Researcher: The target is a YraN family protein from Coriobacteriia: MTTDERCKDMEFDPVQVVARYFETKGYDILERGWSCPRGGADIIARDGGDIVFAVATESTDNALWDRALARLNKAAARYEVPEGLSPRFDIVWVKFNQAFGNEVRLIHYRGVSQE

The starting design is a 63-residue minibinder: DEEEEVVVTIYEIEAFPKHHLPFEEVLKRASSTIRTRFKTSKGESIDEAEHAFLALLAYMISR

Co-folded model of the target and the binder:
């Protein structure tokens, strides 16, 4: 059974929004929804000399942040990184909020290059 | 029956914290803030608002 039917529920999709945000910043999107055993990234993208492994989320749960770092580290260990690129971990929090007027708020937590 | 404004606010933080920051901390730490308004038809679905946000981002990069 696929998850295509759930995508039709018109739910706000943080990964789609963040992928577009990255594109407008000039990032080159390499993967969406990439996974490996115990690891993964919602988006893998190139930003100049960095290869960015990112989580896109509406959640403010601190346990999410800890798991995100662990998952991104495993993804970076498994993904075939093009020569010369440095891994970087980002979290992008995004939320559409109608309760306070029609507002889209995006907070980009830009990591540092890993070596 | 009226147009609604959608406000898009983007905060960029140059340091990667171990947890989601309280909003007051986001305001203090943000190295860049982008705030733009654009109009949508009242009653548009959430997908419509999402498309408007993406169109706005595309416009900003094309400048």
């Amino acid at each position: 059974m696929t998850t295509d039917e759930r995508c039709k529920d018109m739910e706000f999709d943080p990964v789609q929004v963040v992928a577009r945000y990255f594109e407008t910043k000039g990032y080159d999107i390499l993967e969406r929804g990439w996974s490996c055993p115990r690891g993964g990234a919602d988006i893998i993208a190139r930003d100049g000399g960095d290869i960015v492994f990112a989580v896109a989320t509406e959640s403010t749960d601190n346990a999410l942040w800890d798991r995100a770092l662990a998952r991104l580290n495993k993804a970076a260990a498994r993904y075939e990184v093009p020569e010369g690129l440095s891994p970087r971990f980002d979290i992008v929090w995004v939320k559409f909020n109608q309760a306070f007027g029609n507002e889209v708020r995006l907070i980009h937590y830009r990591g540092v290059s890993q070596e | 029956d009226e147009e609604e404004e959608v406000v898009v606010t983007i905060y960029e933080i140059e340091a990667f914290p171990k947890h989601h920051l309280p909003f007051e901390e986001v305001l203090k730490r943000a190295s860049s803030t982008i705030r733009t308004r654009f109009k949508t038809s009242k009653g548009e679905s959430i997908d419509e608002a999402e498309h408007a946000f993406l169109a706005l981002l595309a416009y900003m990069i094309s400048r």

How does it sit?

Modeller: The structures are computer models and the binding effects are predicted from them; neither is measured. The binder's first strand pairs with the target strand running from N102 to R110, through backbone hydrogen bonds from binder V7, T9, Y11 and I13. The following loop lies against target W65, L69 and Y109. The binder's second helix covers target F12 and F96 and runs along the target helix bearing V17, R20, Y21 and T24.

Researcher: With that as the parent, what about Y to I at position 11 in the strand, plus I to W at position 46 in the second helix?

Modeller: Predicted affinity is about the same, so the parent stays. Isoleucine keeps the backbone bonds to target L106 and H108 and still touches I107, though not R105. Tryptophan retains target F12 and F96 but loses M10.

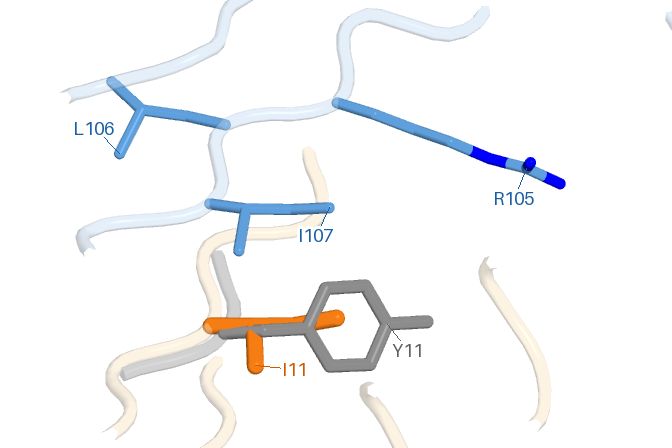
Y to I at position 11, with the old side chain gray, the new one orange and target R105, L106 and I107 blue. Only one of the repeated predictions is pictured each time, with dashes for its possible hydrogen bonds; only those that persist from model to model count as bonds in the text.

Researcher: And Y to V at position 11 with E to L at position 12?

Modeller: The pair is predicted to be neutral and is not kept. Valine preserves only the backbone pairing. Leucine gives up a hydrogen bond to target Y21 and a salt bridge to K25, but lies against target H108 and R110, which may compensate.

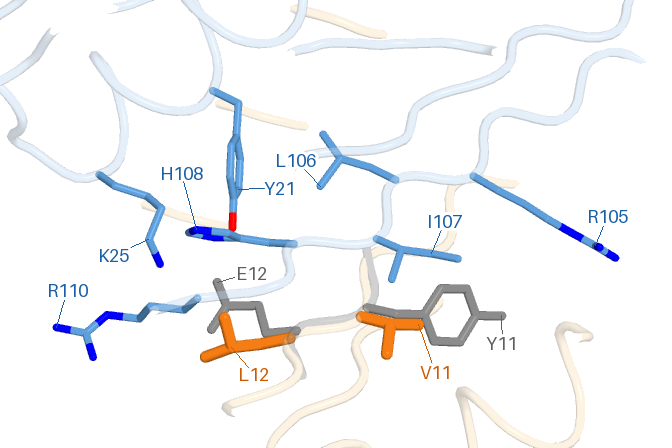
Y to V at position 11 and E to L at position 12, near target Y21, K25, I107, H108 and R110.

Researcher: What about Y to I at position 11 with F to L at position 53, in the second helix?

Modeller: Predicted affinity hardly changes, and the parent stands. Strand pairing persists, while the smaller leucine reaches target V17 and V104 but no longer L106. Neither aromatic ring seems essential.

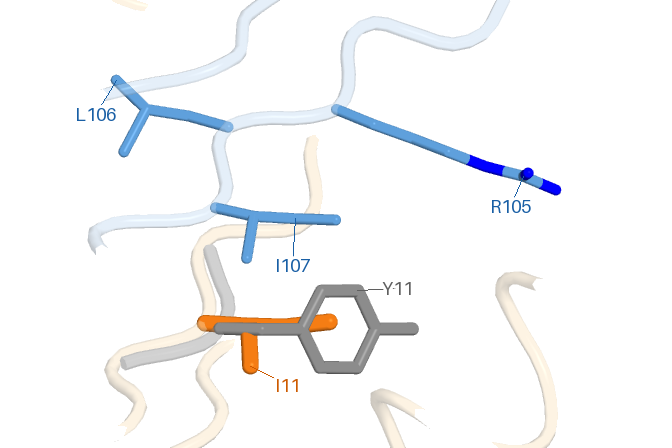
Y to I at position 11, beside target R105, L106 and I107.

Researcher: Y to E at position 11, with H to P at position 19 in the loop?

Modeller: Predicted affinity is lower. In the parent, tyrosine rests on target R105 and I107, and histidine on target N62. This candidate cannot be placed reliably, so its contacts cannot tell us which mutation is responsible.

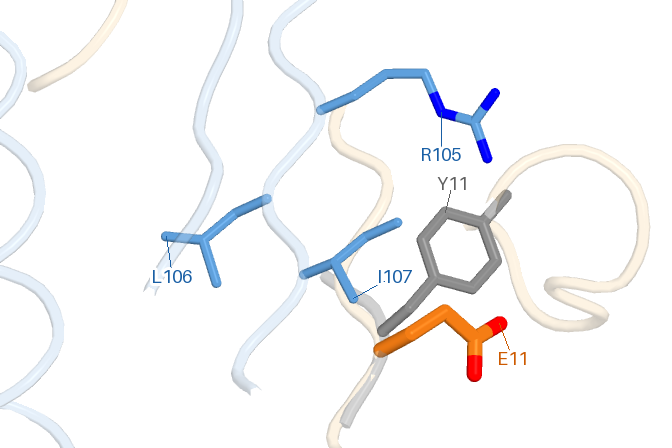
Y to E at position 11, with target R105, L106 and I107.

Researcher: Suppose Y to E at position 11 comes with H to P at position 20.

Modeller: Predicted affinity decreases, again with an uncertain pose. Binder H20 originally sits among target T60, W65, W93 and Y109. The shared glutamate, a poorer strand former than tyrosine, is a suspect, but neither candidate isolates it.

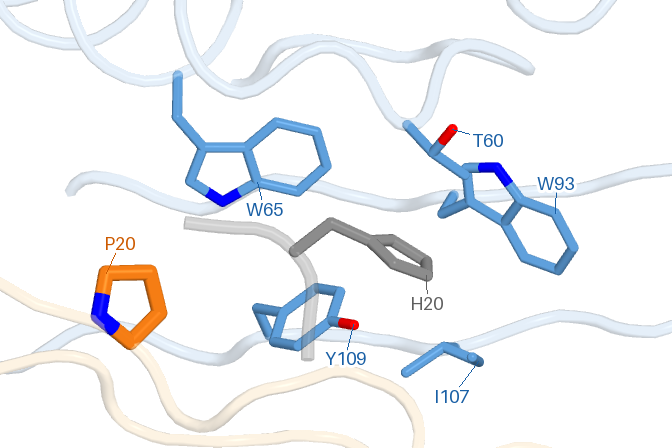
H to P at position 20, overlaid on the parent's pose near target T60, W65, W93 and Y109.

Researcher: What does L to K at position 54, in the second helix, do?

Modeller: It is predicted to be neutral and is not carried forward. Leucine leans on target R20, whereas lysine finds no lasting partner. The binder shifts, and its helix loses contacts with target F96 and V17. The contacts do not explain why this costs so little.

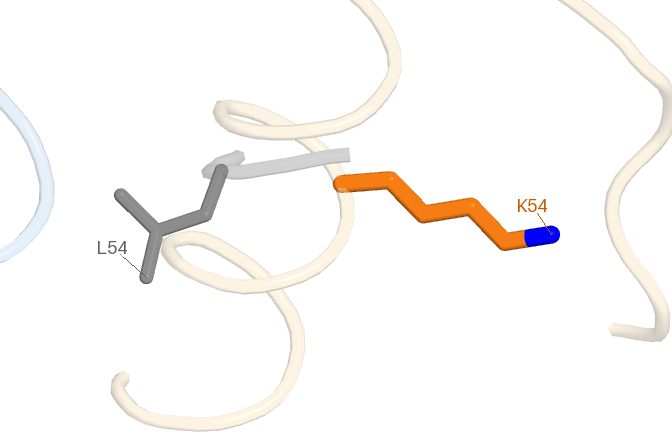
L to K at position 54, with the old binder overlaid on the new pose and no target residue near enough to draw.

Researcher: And E to F at position 12 alone?

Modeller: That is predicted to be deleterious, and no dependable pose emerges. Phenylalanine cannot replace glutamate's polar bonds to target Y21 and K25. Leucine cannot either, yet is tolerated in its pair, so the ring's bulk or shape may be the problem.

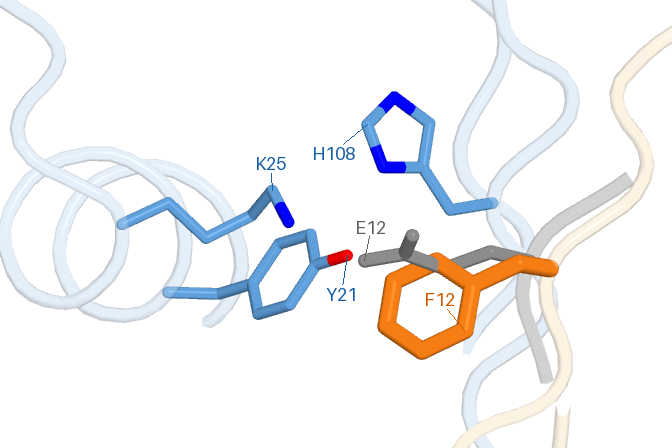
E to F at position 12, near target Y21, K25 and H108.

Researcher: How about Y to R at position 11 with A to M at position 15, in the loop?

Modeller: Predicted affinity is lower, and the placement is unclear. The parent's alanine only grazes target R110. Every candidate with a charge at position 11 has fared worse, suggesting that target I107 prefers a hydrophobic neighbor, although each carries a second mutation.

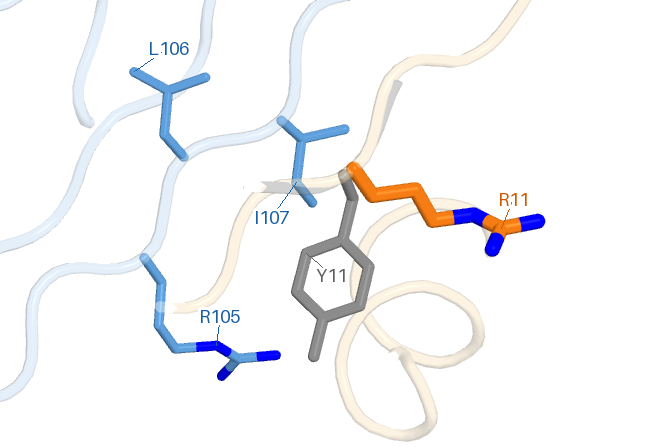
Y to R at position 11, beside target R105, L106 and I107.

Researcher: In the second helix, E to V at position 50 with I to R at position 61?

Modeller: Predicted affinity increases, making this the parent. Valine keeps glutamate's contact with target V17 and adds V104, plausibly suiting that greasy patch better than a charge does. Position 61 goes from touching target T24 to placing arginine near the like-charged K25, which looks unhelpful, but the two effects are not separated.

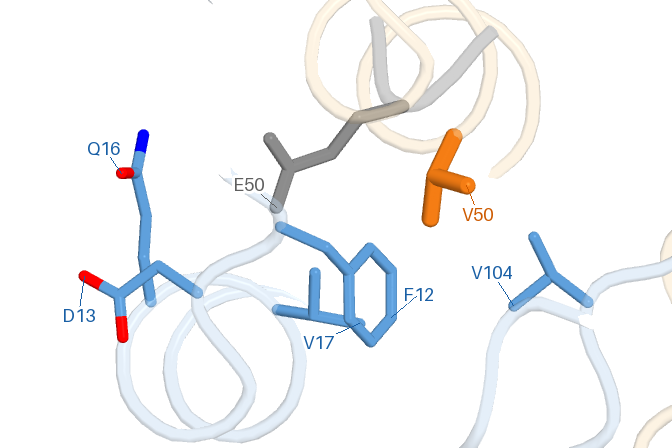
E to V at position 50, near target F12, V17 and V104.

Researcher: In the same helix, D to A at position 47 and H to L at position 51?

Modeller: Predicted affinity is higher, and both are kept. Aspartate only skims target E11, F12, D13 and V17; alanine settles against F12 and removes a negative charge near two acids. Leucine trades histidine's hydrogen bond and packing with target R20 for contact with Q16 and V17. A more hydrophobic helix face seems to fit here.

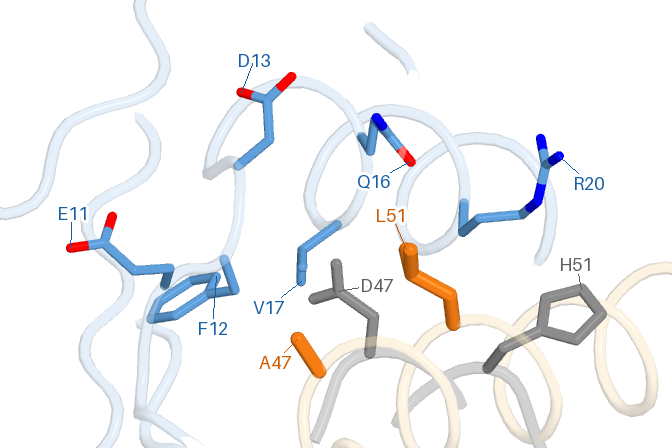
H to L at position 51 and D to A at position 47, facing target F12, Q16, V17 and R20.

Researcher: What about I to Y at position 10, in the strand, with L to H at position 51?

Modeller: Predicted affinity decreases sharply, with no trustworthy pose. Binder I10 fits against target Y21 and L106, where tyrosine may be too large. The other mutation removes the leucine that meets target Q16 and V17, so either could contribute.

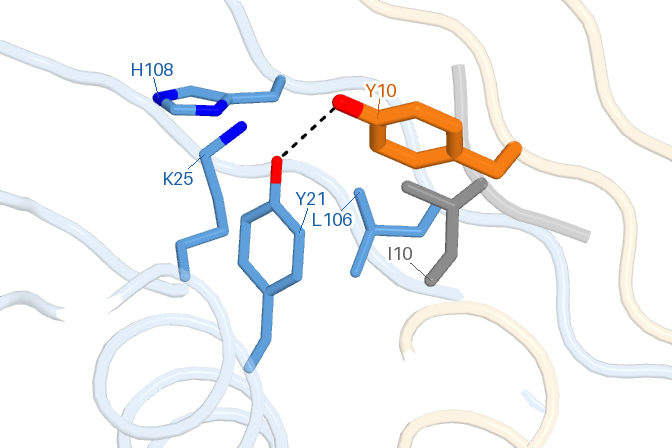
I to Y at position 10, near target Y21, K25, L106 and H108.

Researcher: And H to P at position 20 by itself?

Modeller: Predicted affinity is essentially unchanged, so the parent keeps histidine. Proline holds target T60 and W65 while losing W93. That tolerance points toward glutamate at position 11 as the trouble in the earlier pair, though the parent differs.

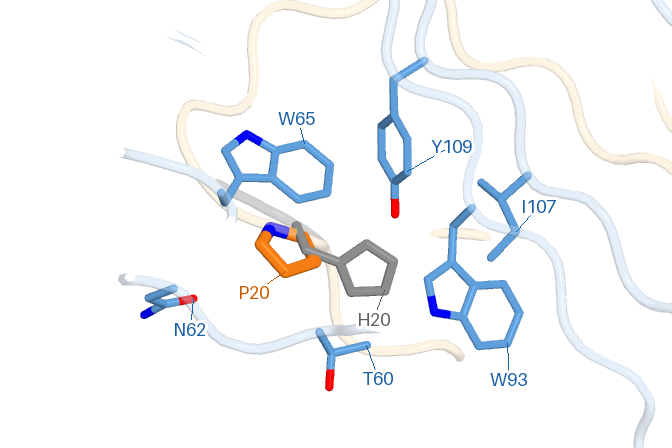
H to P at position 20, among target T60, N62, W65 and W93.

Researcher: I to Q at position 10, together with L to Y at position 54?

Modeller: Predicted affinity is far lower, and the binder's position is unresolved. Glutamine would bring a polar group to the hydrophobic contact with target Y21 and L106, while tyrosine adds bulk where leucine meets target R20 and T24. Both explanations are tentative.

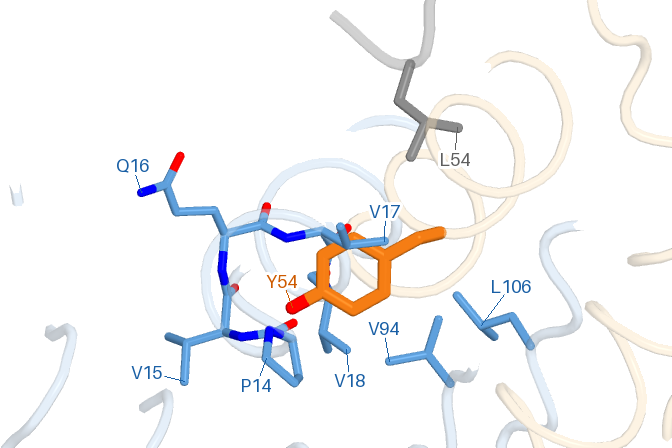
L to Y at position 54, overlaid on the parent's pose, with target Q16, V17, V18 and L106.

Researcher: What about V to N at position 7, in the strand, with L to Q at position 54?

Modeller: Together they are predicted to be strongly deleterious. Asparagine keeps the backbone bonds to target N102 and V104. Glutamine touches target R20 but loses T24, and binder L51 comes away from target Q16 and V17. Looser helix packing could matter, but lysine at position 54 is tolerated in the starting design, so asparagine's weak strand preference may also count.

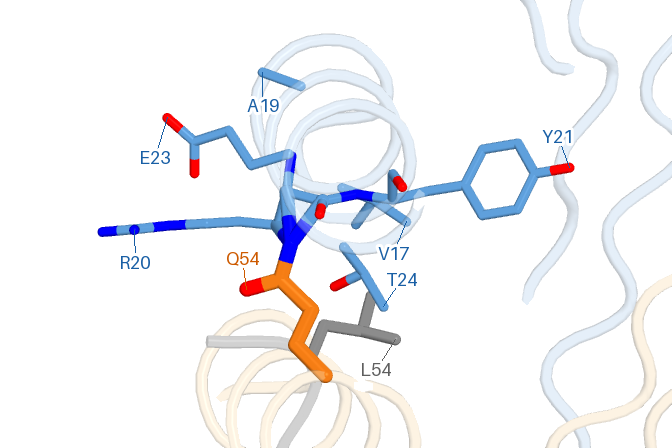
L to Q at position 54, near target R20, Y21 and T24.

Researcher: F to P at position 16 in the loop, with T to K at position 40 in the second strand?

Modeller: This pair is predicted to be beneficial and joins the parent. Phenylalanine touches target G111, whereas proline rests on Y109 and V112 and may stiffen the loop. Lysine just brushes target N102, where threonine has no steady contact. Binder E12 also gains a salt bridge to target R110, so the source of the gain is uncertain.

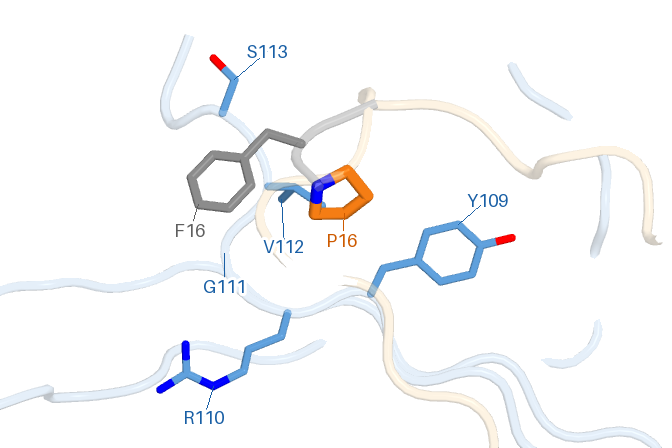
F to P at position 16, beside target Y109, G111 and V112.

Researcher: How does L to E at position 21, in the loop, fare with L to Y at position 51?

Modeller: Predicted affinity decreases greatly. Binder L21 lies against target Y109 and hydrogen-bonds to it through its backbone; glutamate loses both interactions and scarcely reaches target N62. Tyrosine keeps leucine's contacts with target Q16, V17 and R20, making position 21 the likelier cause.

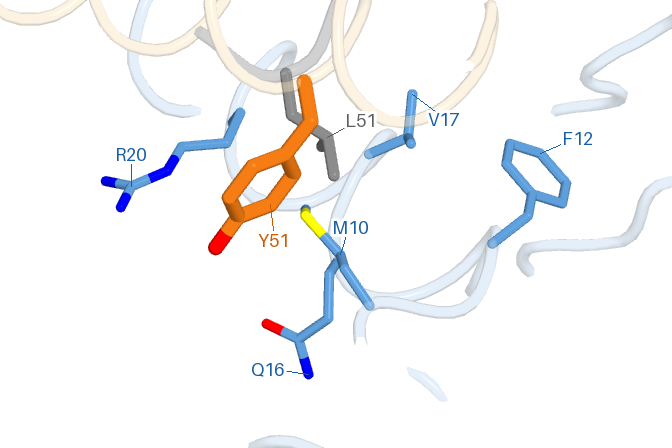
L to Y at position 51, facing target Q16, V17 and R20.

Researcher: And L to Y at position 21 alone?

Modeller: Predicted affinity is lower. Both interactions with target Y109 survive, so the local contacts do not explain it. Binder E12 loses its packing against target H108 and R110, hinting that the larger ring disturbs the fit elsewhere.

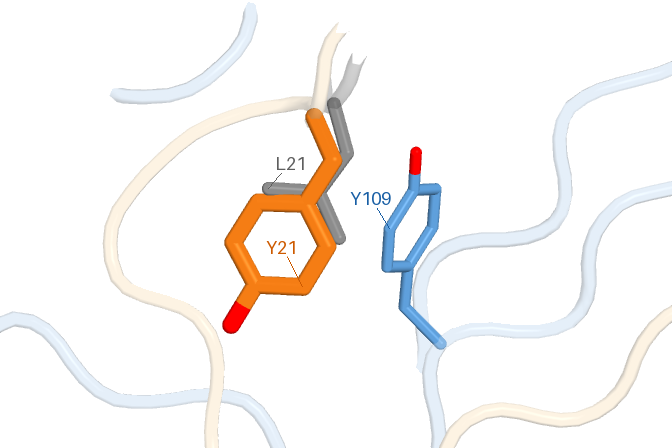
L to Y at position 21, next to target Y109.

Researcher: In the loop, K to R at position 18 with H to P at position 20?

Modeller: Predicted affinity increases, and both are carried forward. Arginine keeps lysine's contact with target L69 and adds a salt bridge to D66, contact with E115 and a hydrogen bond to the Q114 backbone. Proline retains target T60 and W65 but loses W93 and hydrogen bonds to N62 and Y109. Since proline alone is neutral in an earlier parent, arginine probably supplies the gain.

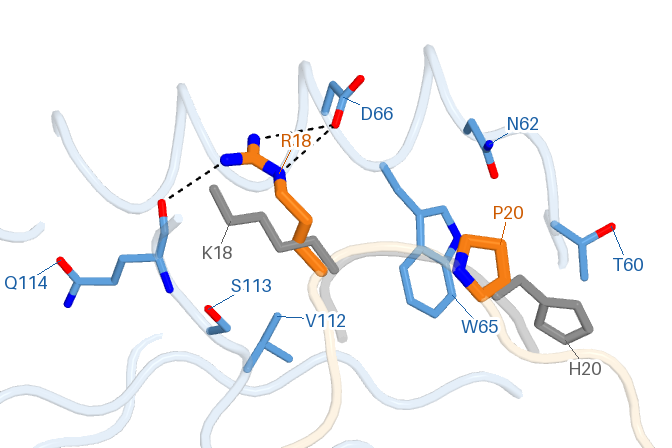
K to R at position 18 and H to P at position 20, near target T60, W65, D66 and Q114.

Researcher: What about I to L at position 46, in the second helix?

Modeller: Predicted affinity is higher, so leucine is kept. It preserves the contacts with target F96 and N102 and also reaches Q98 and V104. Branching farther from the backbone apparently fits this surface better.

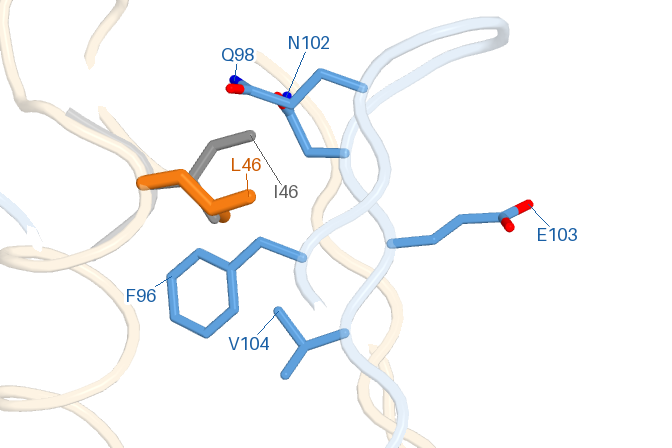
I to L at position 46, against target F96, Q98, N102 and V104.

Researcher: Which candidate is best overall?

Modeller: The one just described, with a confidently modelled interface and far higher predicted affinity than the start. It carries P16, R18, P20, K40, L46, A47, V50, L51 and R61: DEEEEVVVTIYEIEAPPRHPLPFEEVLKRASSTIRTRFKKSKGESLAEAVLAFLALLAYMRSR

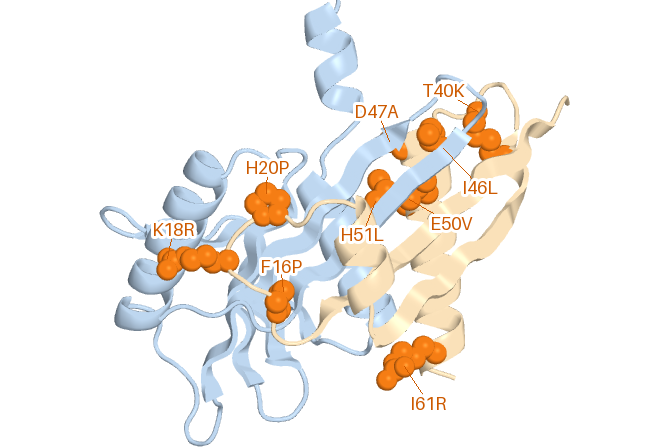
The final complex, with the target pale blue, the binder pale orange and side chains that differ from the start as orange spheres.

Researcher: What does this target want from a binder?

Modeller: The predictions favor a strand paired with target N102 to R110 through binder positions 7, 9, 11 and 13, with isoleucine at 10 and a hydrophobic residue at 11. Glutamate at 12 complements target K25 and R110, though leucine is tolerated. In the loop, they favor proline at 16, arginine at 18 and leucine at 21 against target Y109. Along the second helix, they favor modest aliphatic side chains: L46, A47 and V50 around target F96, L51 against target Q16 and V17, and L54 against target R20 and T24.

They disfavor aromatic replacements at binder positions 12 and 21. Charge at 11 or 21, tyrosine or glutamine at 10 or 54, and asparagine at 7 also look worth avoiding, although those warnings, like several of the preferences, rest on paired mutations.